Q: The target is the HIN-200 domain of mouse Pyrin and HIN domain-containing protein 1.

Target sequence: NVPKEPSEENGHQQGSKKVMVLKVTEPFSYDVTEEKMFHATVATETEFFRVKVFDIVLKEKFIPNKVLTISNYVGCNGFINIYSASSVSEVNDGEPMNIPLSLRKSANRTPKINYLCSKKRGIFVNGVFTVCKKEEKWNYICYEIGDDTGMMEVEVYGRLTNIACNPGDKLRLICFKLIPDEEKAQLRSTTHSNMQVI

Starting nanobody, numbered sequentially along the chain: EVQLVESGGGVVQPGGSLRLSCAASGFTLRPANMYWYRQAAGIERELIARIKSNGDTKYVDSVKGRFTISRDNSENTMYLQMNSLRAEDTGLYYCAALGWTPGDEDYHYYWGQGTLVTVSS

Here is the predicted structure of the unmutated complex.
């Protein structure tokens, strides 16, 4: 079966991994400073991974459908973290990767809200959701998102509270933390989260 | 080390004014939100005002129109101008900030030690 969640690695990984880039975000400042990062989704022929890239010169190599070799990376909190351009090299022509369409679709899919609400551990969530309600609290904005399987709350903190979003809009979430709960699971932004109104 | 230091508290008569300051230091990144809380004896701290890095403000009803929060992002300093003070405004006033330190993805609240405001005739 095709995995519904990204594969995880932990700690410093000295070996190399050949991956195809599936999706890449634009770089963003992850607080009110000029320090920038971007997110990517990459795959092997059987698994997909979420990647945080903290050296933005690598954006020129992270191009959808390109094959890369990554090495000397750090697995952390369900992500592959890449801190240096020296950890990434391009794979020359003639080394094809055949990423099954079902895996590509799974890696790009917005999870259903009932699936998220059933999780028993925190994962990080990417997806495009319809906003049903907005409530501005003192410390954050609480959105309610909905789909055909349910509704759930999204807490948005920090710089992301400056983004204008209203009920009826679609909201792309990147790297939001799932907070599990038997009755009321929710999503919550962290400093590495981003969002975009569509 | 992150520090928030309040100043400007004191004793004032009803109807008087005070201006509180909160100097922030040790943050690697400018805090997105800064807050004033107050605490009367025997009561939990209550949030009274918030200002975002973009200048947006919010107040509780009991101080709206009398208190003005402002900040100087270049100095990492926040202010609370308190006018038309009443006896019920007496309390310890705390500065708080929502920020983070390098290596940590989560936001944290940081607190000052407070400055005392006494409104008495």
């Amino acid at each position: 079966n095709v995995p519904k969640e990204p594969s995880e690695e932990n700690g410093h990984q000295q070996g190399s991994k050949k991956v195809m880039v599936l999706k890449v975000t634009e770089p963003f400042s992850y607080d009110v400073t000029e320090e920038k990062m971007f997110h990517a989704t990459v795959a092997t022929e059987t698994e997909f991974f979420r990647v945080k890239v903290f050296d933005i010169v690598l954006k020129e190599k992270f191009i959808p459908n390109k094959v890369l070799t990554i090495s000397n990376y750090v697995g952390c909190n369900g992500f592959i973290n890449i801190y240096s351009a020296s950890s990434v090299s391009e794979v020359n022509d003639g080394e094809p990767m055949n990423i099954p369409l079902s895996l590509r679709k799974s890696a790009n899919r917005t999870p259903k809200i009932n699936y998220l609400c059933s999780k028993k551990r925190g994962i990080f969530v990417n997806g495009v959701f319809t906003v049903c309600k907005k409530e501005e609290k003192w410390n954050y904005i609480c959105y309610e998102i909905g789909d055909d399987t349910g509704m759930m709350e999204v807490e948005v903190y920090g710089r992301l509270t400056n983004i204008a979003c209203n009920p009826g809009d679609k909201l792309r979430l990147i790297c939001f933390k799932l907070i599990p709960d038997e009755e009321k699971a929710q999503l919550r932004s962290t400093t590495h989260s981003n969002m975009q109104v569509i | 080390e992150v520090q928030l230091v309040e100043s400007g508290g004191g004793v004032v008569q009803p109807g008087g004014s005070l201006r509180l300051s909160c100097a922030a230091s040790g943050f690697t990144l400018r805090p997105a939100n800064m807050y004033w809380y107050r605490q009367a004896a025997g009561i939990e701290r209550e949030l009274i005002a918030r200002i975002k890095s973009n200048g947006d403000t919010k107040y509780v009803d009991s101080v709206k129109g009398r208190f003005t929060i402002s900040r100087d992002n270049s100095e990492n300093t926040m202010y609370l101008q308190m006018n038309s003070l009443r006896a019920e405004d007496t309390g310890l006033y705390y500065c708080a900030a929502l920020g983070w330190t390098p290596g940590d993805e989560d936001y944290h609240y940081y607190w000052g030690q407070g400055t005392l405001v006494t409104v008495s005739s």

A: All the structures and binding effects discussed here come from computation, and none is measured.

Q: What does P31->L in CDR1 do?

A: Computed binding goes up. The starting binder has no reliable placement on the target, whereas this candidate rests L31 against target V32, T33 and E34. Leucine may offer this loop a better hydrophobic surface, or removing proline may free the CDR1 backbone. This candidate becomes the parent, the design that further swaps build on.

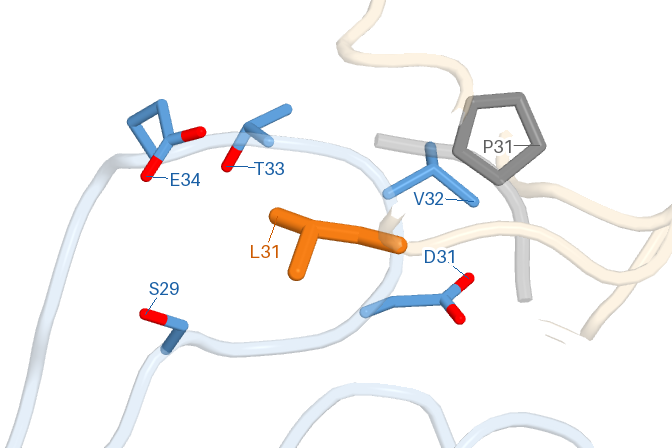
P31->L beside target V32, T33 and E34, with the old binder laid onto the new pose, the old side chain gray, the new one orange and target residues blue. Here and below, any dashes link polar atoms that lie close in one sampled model; a bond that most other predictions lack is treated as absent in the text.

Q: How about N54->S in CDR2?

A: Computed binding is essentially unchanged, so the parent stays. Binder N54 lies against target N162 and hydrogen-bonds to it, while the shorter serine only grazes it. Other changes, including a new hydrogen bond from binder N33 to target T161, may compensate.

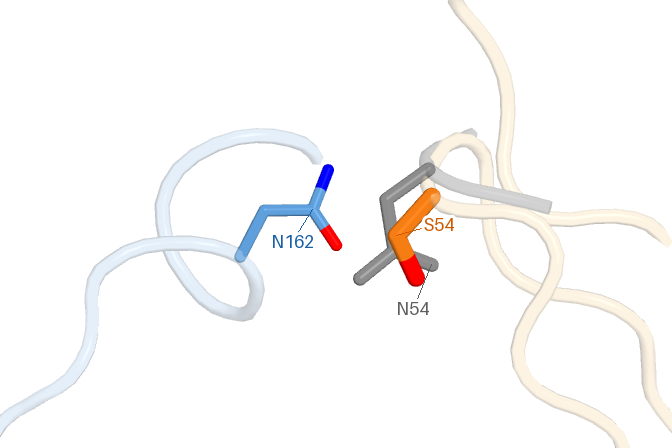
N54->S beside target N162.

Q: And R30->N in CDR1?

A: That candidate is a poorer predicted binder and is dropped. Binder R30 forms a salt bridge with target E34, but the short, neutral asparagine finds no lasting partner. Binder F27 and T28 also lose their contacts with target V32, suggesting that position 30 helps hold CDR1 against this acidic loop.

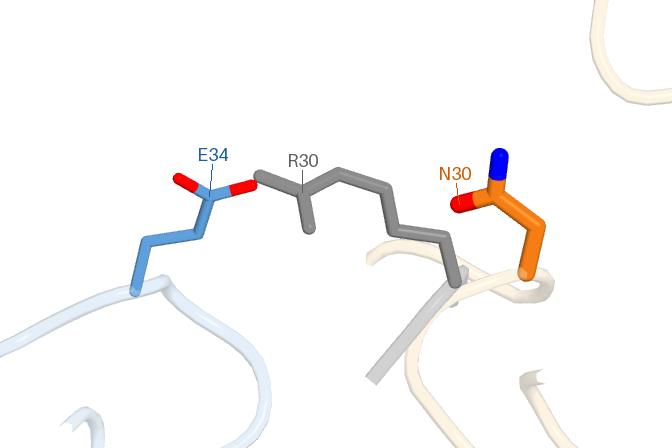
R30->N beside target E34.

Q: What happens with Y35->W, also in CDR1?

A: It performs about like the parent in silico and is not kept. The tyrosine leans on target N139, and tryptophan hydrogen-bonds to it instead. Polar contacts appear elsewhere, but binder L31 leaves target V32 and binder L98 leaves target Y157, so the gains and losses may cancel.

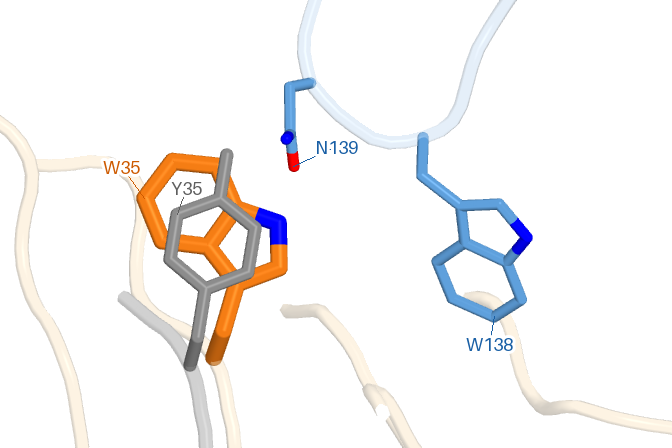
Y35->W near target W138 and N139.

Q: What about Y109->Q in CDR3?

A: By the model, this candidate is about as likely to bind as the parent, which stays. The tyrosine's hydrogen bond to target N139 gives way to a faint contact from glutamine. Binder Y35 picks up a hydrogen bond to N139, perhaps filling the gap.

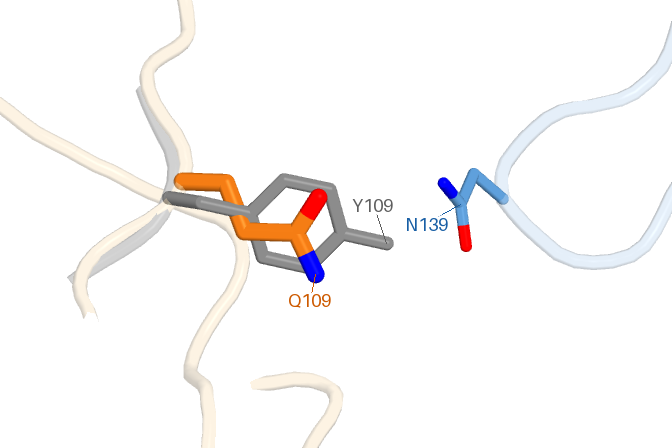
Y109->Q beside target N139.

Q: How does K58->M + Y107->N fare, spanning CDR2 and CDR3?

A: It underperforms in silico and is set aside. Methionine keeps the lysine's contact with target W138 and adds one with E136. Binder Y107 sits against target Y157, G158, T190 and T191 and hydrogen-bonds to the Y157 backbone. Asparagine retains only the packing against Y157, adding a hydrogen bond to the target S189 backbone. Losing the broad aromatic ring is a plausible cause, though neither swap is tested alone.

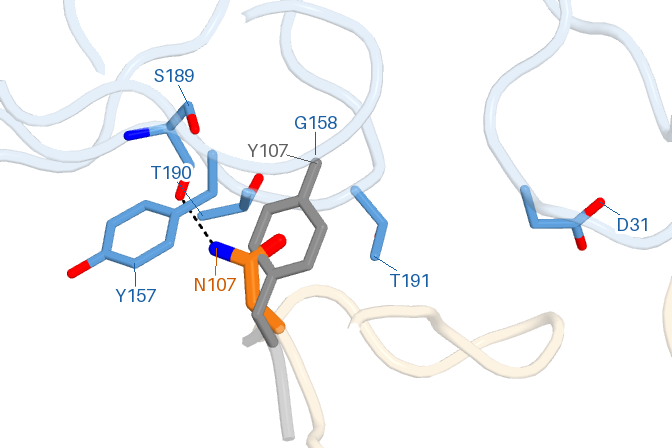
Y107->N among target Y157, G158, S189, T190 and T191.

Q: What comes of W100->A + E105->D in CDR3?

A: The pair is computed to be favorable. Alanine gives up the tryptophan's contact with target V32, still touches T191, and gains a hydrogen bond from its own backbone to target D31. Aspartate preserves the glutamate's salt bridge with target K52, its packing against T190 and H192, and its backbone hydrogen bonding with T191, but loses a hydrogen bond to H192.

Smaller side chains may let CDR3 settle more comfortably, although the credit cannot be assigned to either swap. Both join L31 in the new parent.

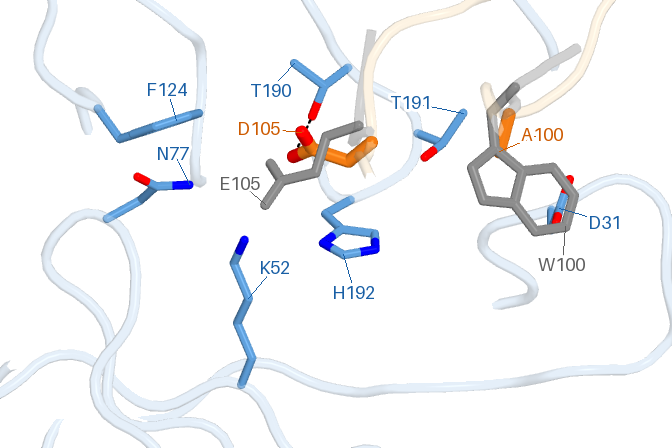
W100->A + E105->D near target D31, K52, T190, T191 and H192.

Q: And T28->N in CDR1 together with CDR3's D105->S?

A: T28->N + D105->S leaves computed binding about level, and the parent is retained. Like threonine, binder N28 hydrogen-bonds to target E34 and pairs backbone to backbone with V32. Binder S105 loses the salt bridge to target K52, but hydrogen-bonds to T190 and keeps the backbone bonding with T191. The backbone may matter more than the side chain at these positions, though the swaps could also offset each other.

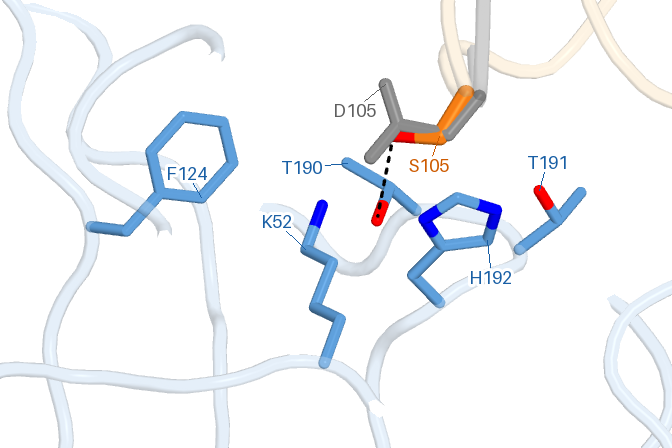
D105->S near target K52, T190, T191 and H192.

Q: What does R30->K do in CDR1?

A: The swap is computed to be roughly neutral, so arginine stays. Lysine only brushes target E34, where arginine makes a salt bridge. Since asparagine is unfavorable here, a long, positive side chain near the acidic loop may be enough even without a steady bridge.

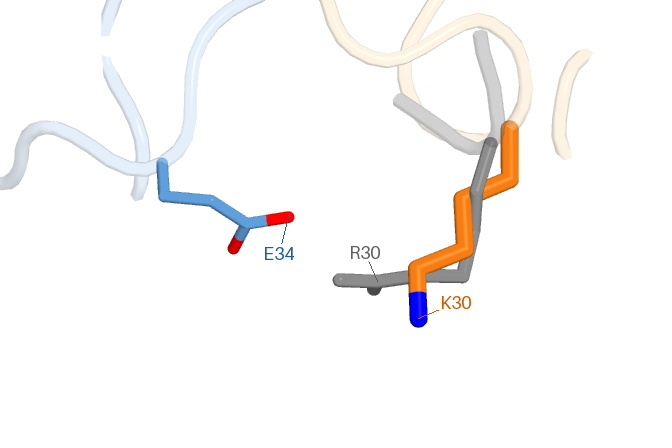
R30->K beside target E34.

Q: How about N33->Y in CDR1?

A: Computed binding goes down, and the swap is discarded. Binder N33 touches target G158 and hydrogen-bonds to its backbone. Tyrosine spreads over target N139, G158 and T161 and hydrogen-bonds to T161. However, binder T28, A32 and A100 lose contacts with target E34, V32 and D31, respectively. The bulky ring may win its own contacts by nudging the binder away from that loop.

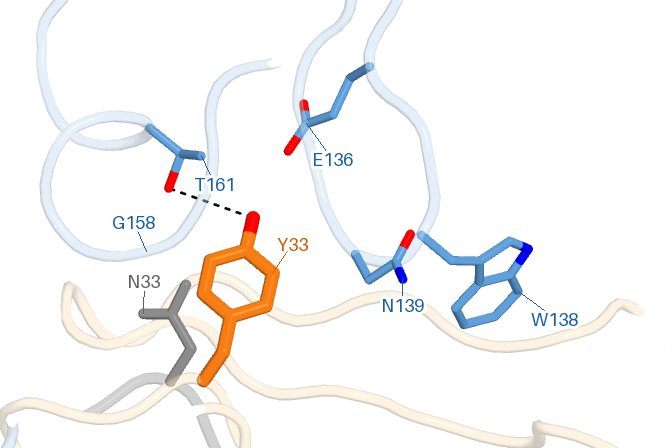
N33->Y among target N139, G158 and T161.

Q: What about K52->R + N54->Y in the binder's CDR2?

A: This candidate is less likely to bind, by the model, so the parent stands. Arginine keeps the lysine's salt bridge with target E136 and hydrogen bond to the T161 backbone, and adds packing against T161. Tyrosine touches target N162, as asparagine does. These local contacts do not explain the decline. Larger side chains might shift the fit, since binder T28 loses its hydrogen bond to target E34 and binder R50 no longer lies against target W138.

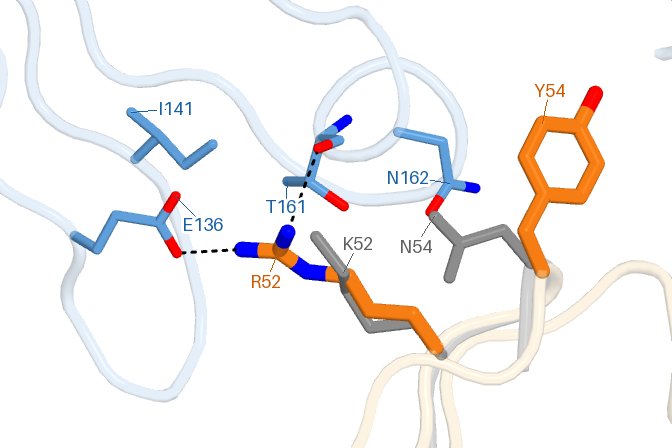
K52->R + N54->Y near target E136, T161 and N162.

Q: What happens with Y109->N in CDR3?

A: It is computed to be unfavorable and is not carried forward. The hydrogen bond to target N139 disappears, leaving asparagine without a stable contact. Binder N33 and Y107 also lose hydrogen bonds to the target backbone at G158 and Y157. Glutamine is tolerated here, so the shorter asparagine may lack the necessary reach.

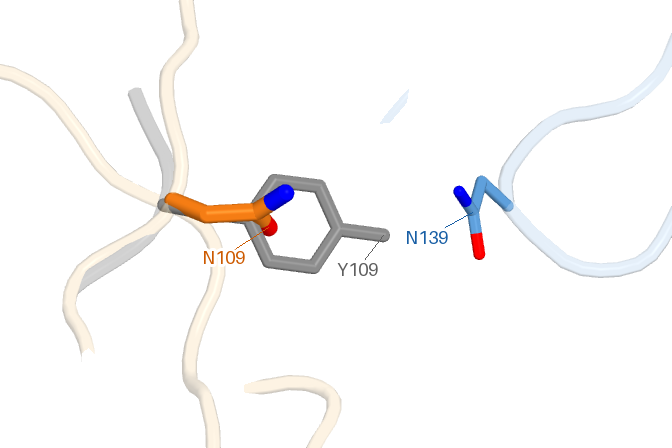
Y109->N beside target N139.

Q: How does F27->I + S53->Y do, across CDR1 and CDR2?

A: The pair underperforms the parent in silico and is dropped. Isoleucine touches target V32, as phenylalanine does. Binder Y53 trades the serine's hydrogen bond to target N162 for packing against R159 and N162. Meanwhile, binder K52 loses its salt bridge to target E136, and binder L98 leaves target Y157. A large ring may fit poorly beside this helix, but the isoleucine could also contribute.

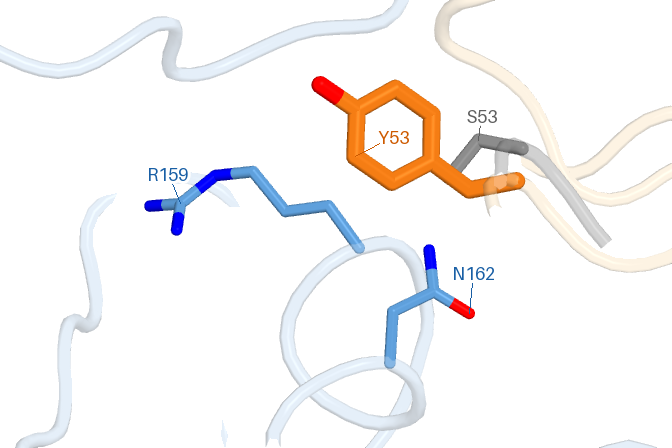
S53->Y beside target R159 and N162.

Q: And N33->D in CDR1?

A: This candidate is a better predicted binder and becomes the parent. Aspartate loses the asparagine's hydrogen bond to the target G158 backbone and only skims G158 and T161, so its own contacts do not explain the gain.

Elsewhere, binder K52 gains hydrogen bonds to target T161 and N162 while losing its salt bridge to E136, and binder R50 gains a hydrogen bond to the target W138 backbone. A small acidic residue may help orient these basic neighbors without tyrosine's bulk.

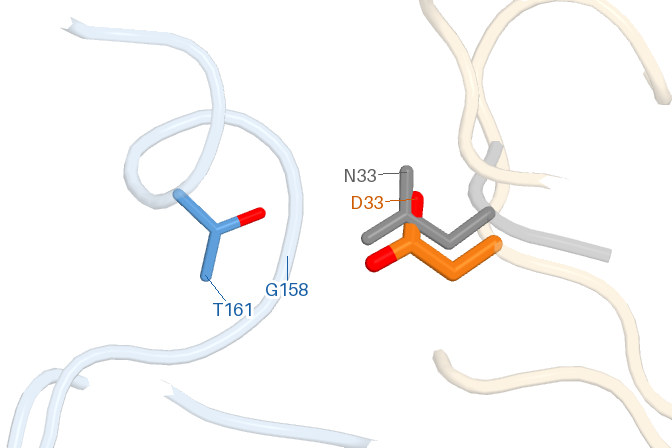
N33->D near target G158 and T161.

Q: Which design ranks highest overall?

A: The one carrying P31->L + N33->D + W100->A + E105->D. It is a far better predicted binder than the start, though confidence in its modelled interface is moderate.

Its sequence: EVQLVESGGGVVQPGGSLRLSCAASGFTLRLADMYWYRQAAGIERELIARIKSNGDTKYVDSVKGRFTISRDNSENTMYLQMNSLRAEDTGLYYCAALGATPGDDDYHYYWGQGTLVTVSS

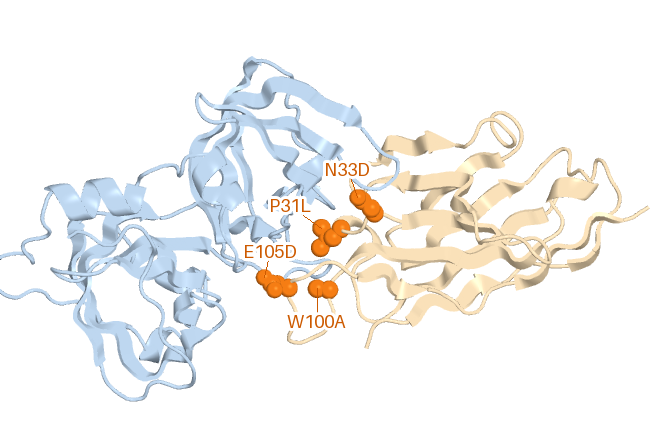
The whole final complex, with the target pale blue, the binder pale orange and side chains that differ from the start as orange spheres.

Q: What does this target want from a binder?

A: Along the target's V32 to E34 loop, the predictions favor a CDR1 with leucine rather than proline at 31 and a long, positive side chain at 30, supported by packing from F27 and backbone bonding from T28. At binder position 33, they favor small, acidic aspartate.

In CDR2, the favored design presents polar K52, S53 and N54 to the target helix at T161 and N162. Binder R50, K58 and framework L47 and V60 gather around target W138.

In CDR3, the predictions favor compact A100 and D105 together, their backbones bonding to target D31 and T191. Binder D106 pairs with target K177, aromatic binder Y107 covers the target surface around Y157 and T190, and binder Y109 reaches target N139.

The predictions disfavor asparagine at binder position 30 or 109 and tyrosine at 33. Less certainly, because those swaps come in pairs, they disfavor removing the ring at 107 or adding bulk at 52 to 54. Extra contacts at one residue do not ensure better computed binding when others are lost across the interface.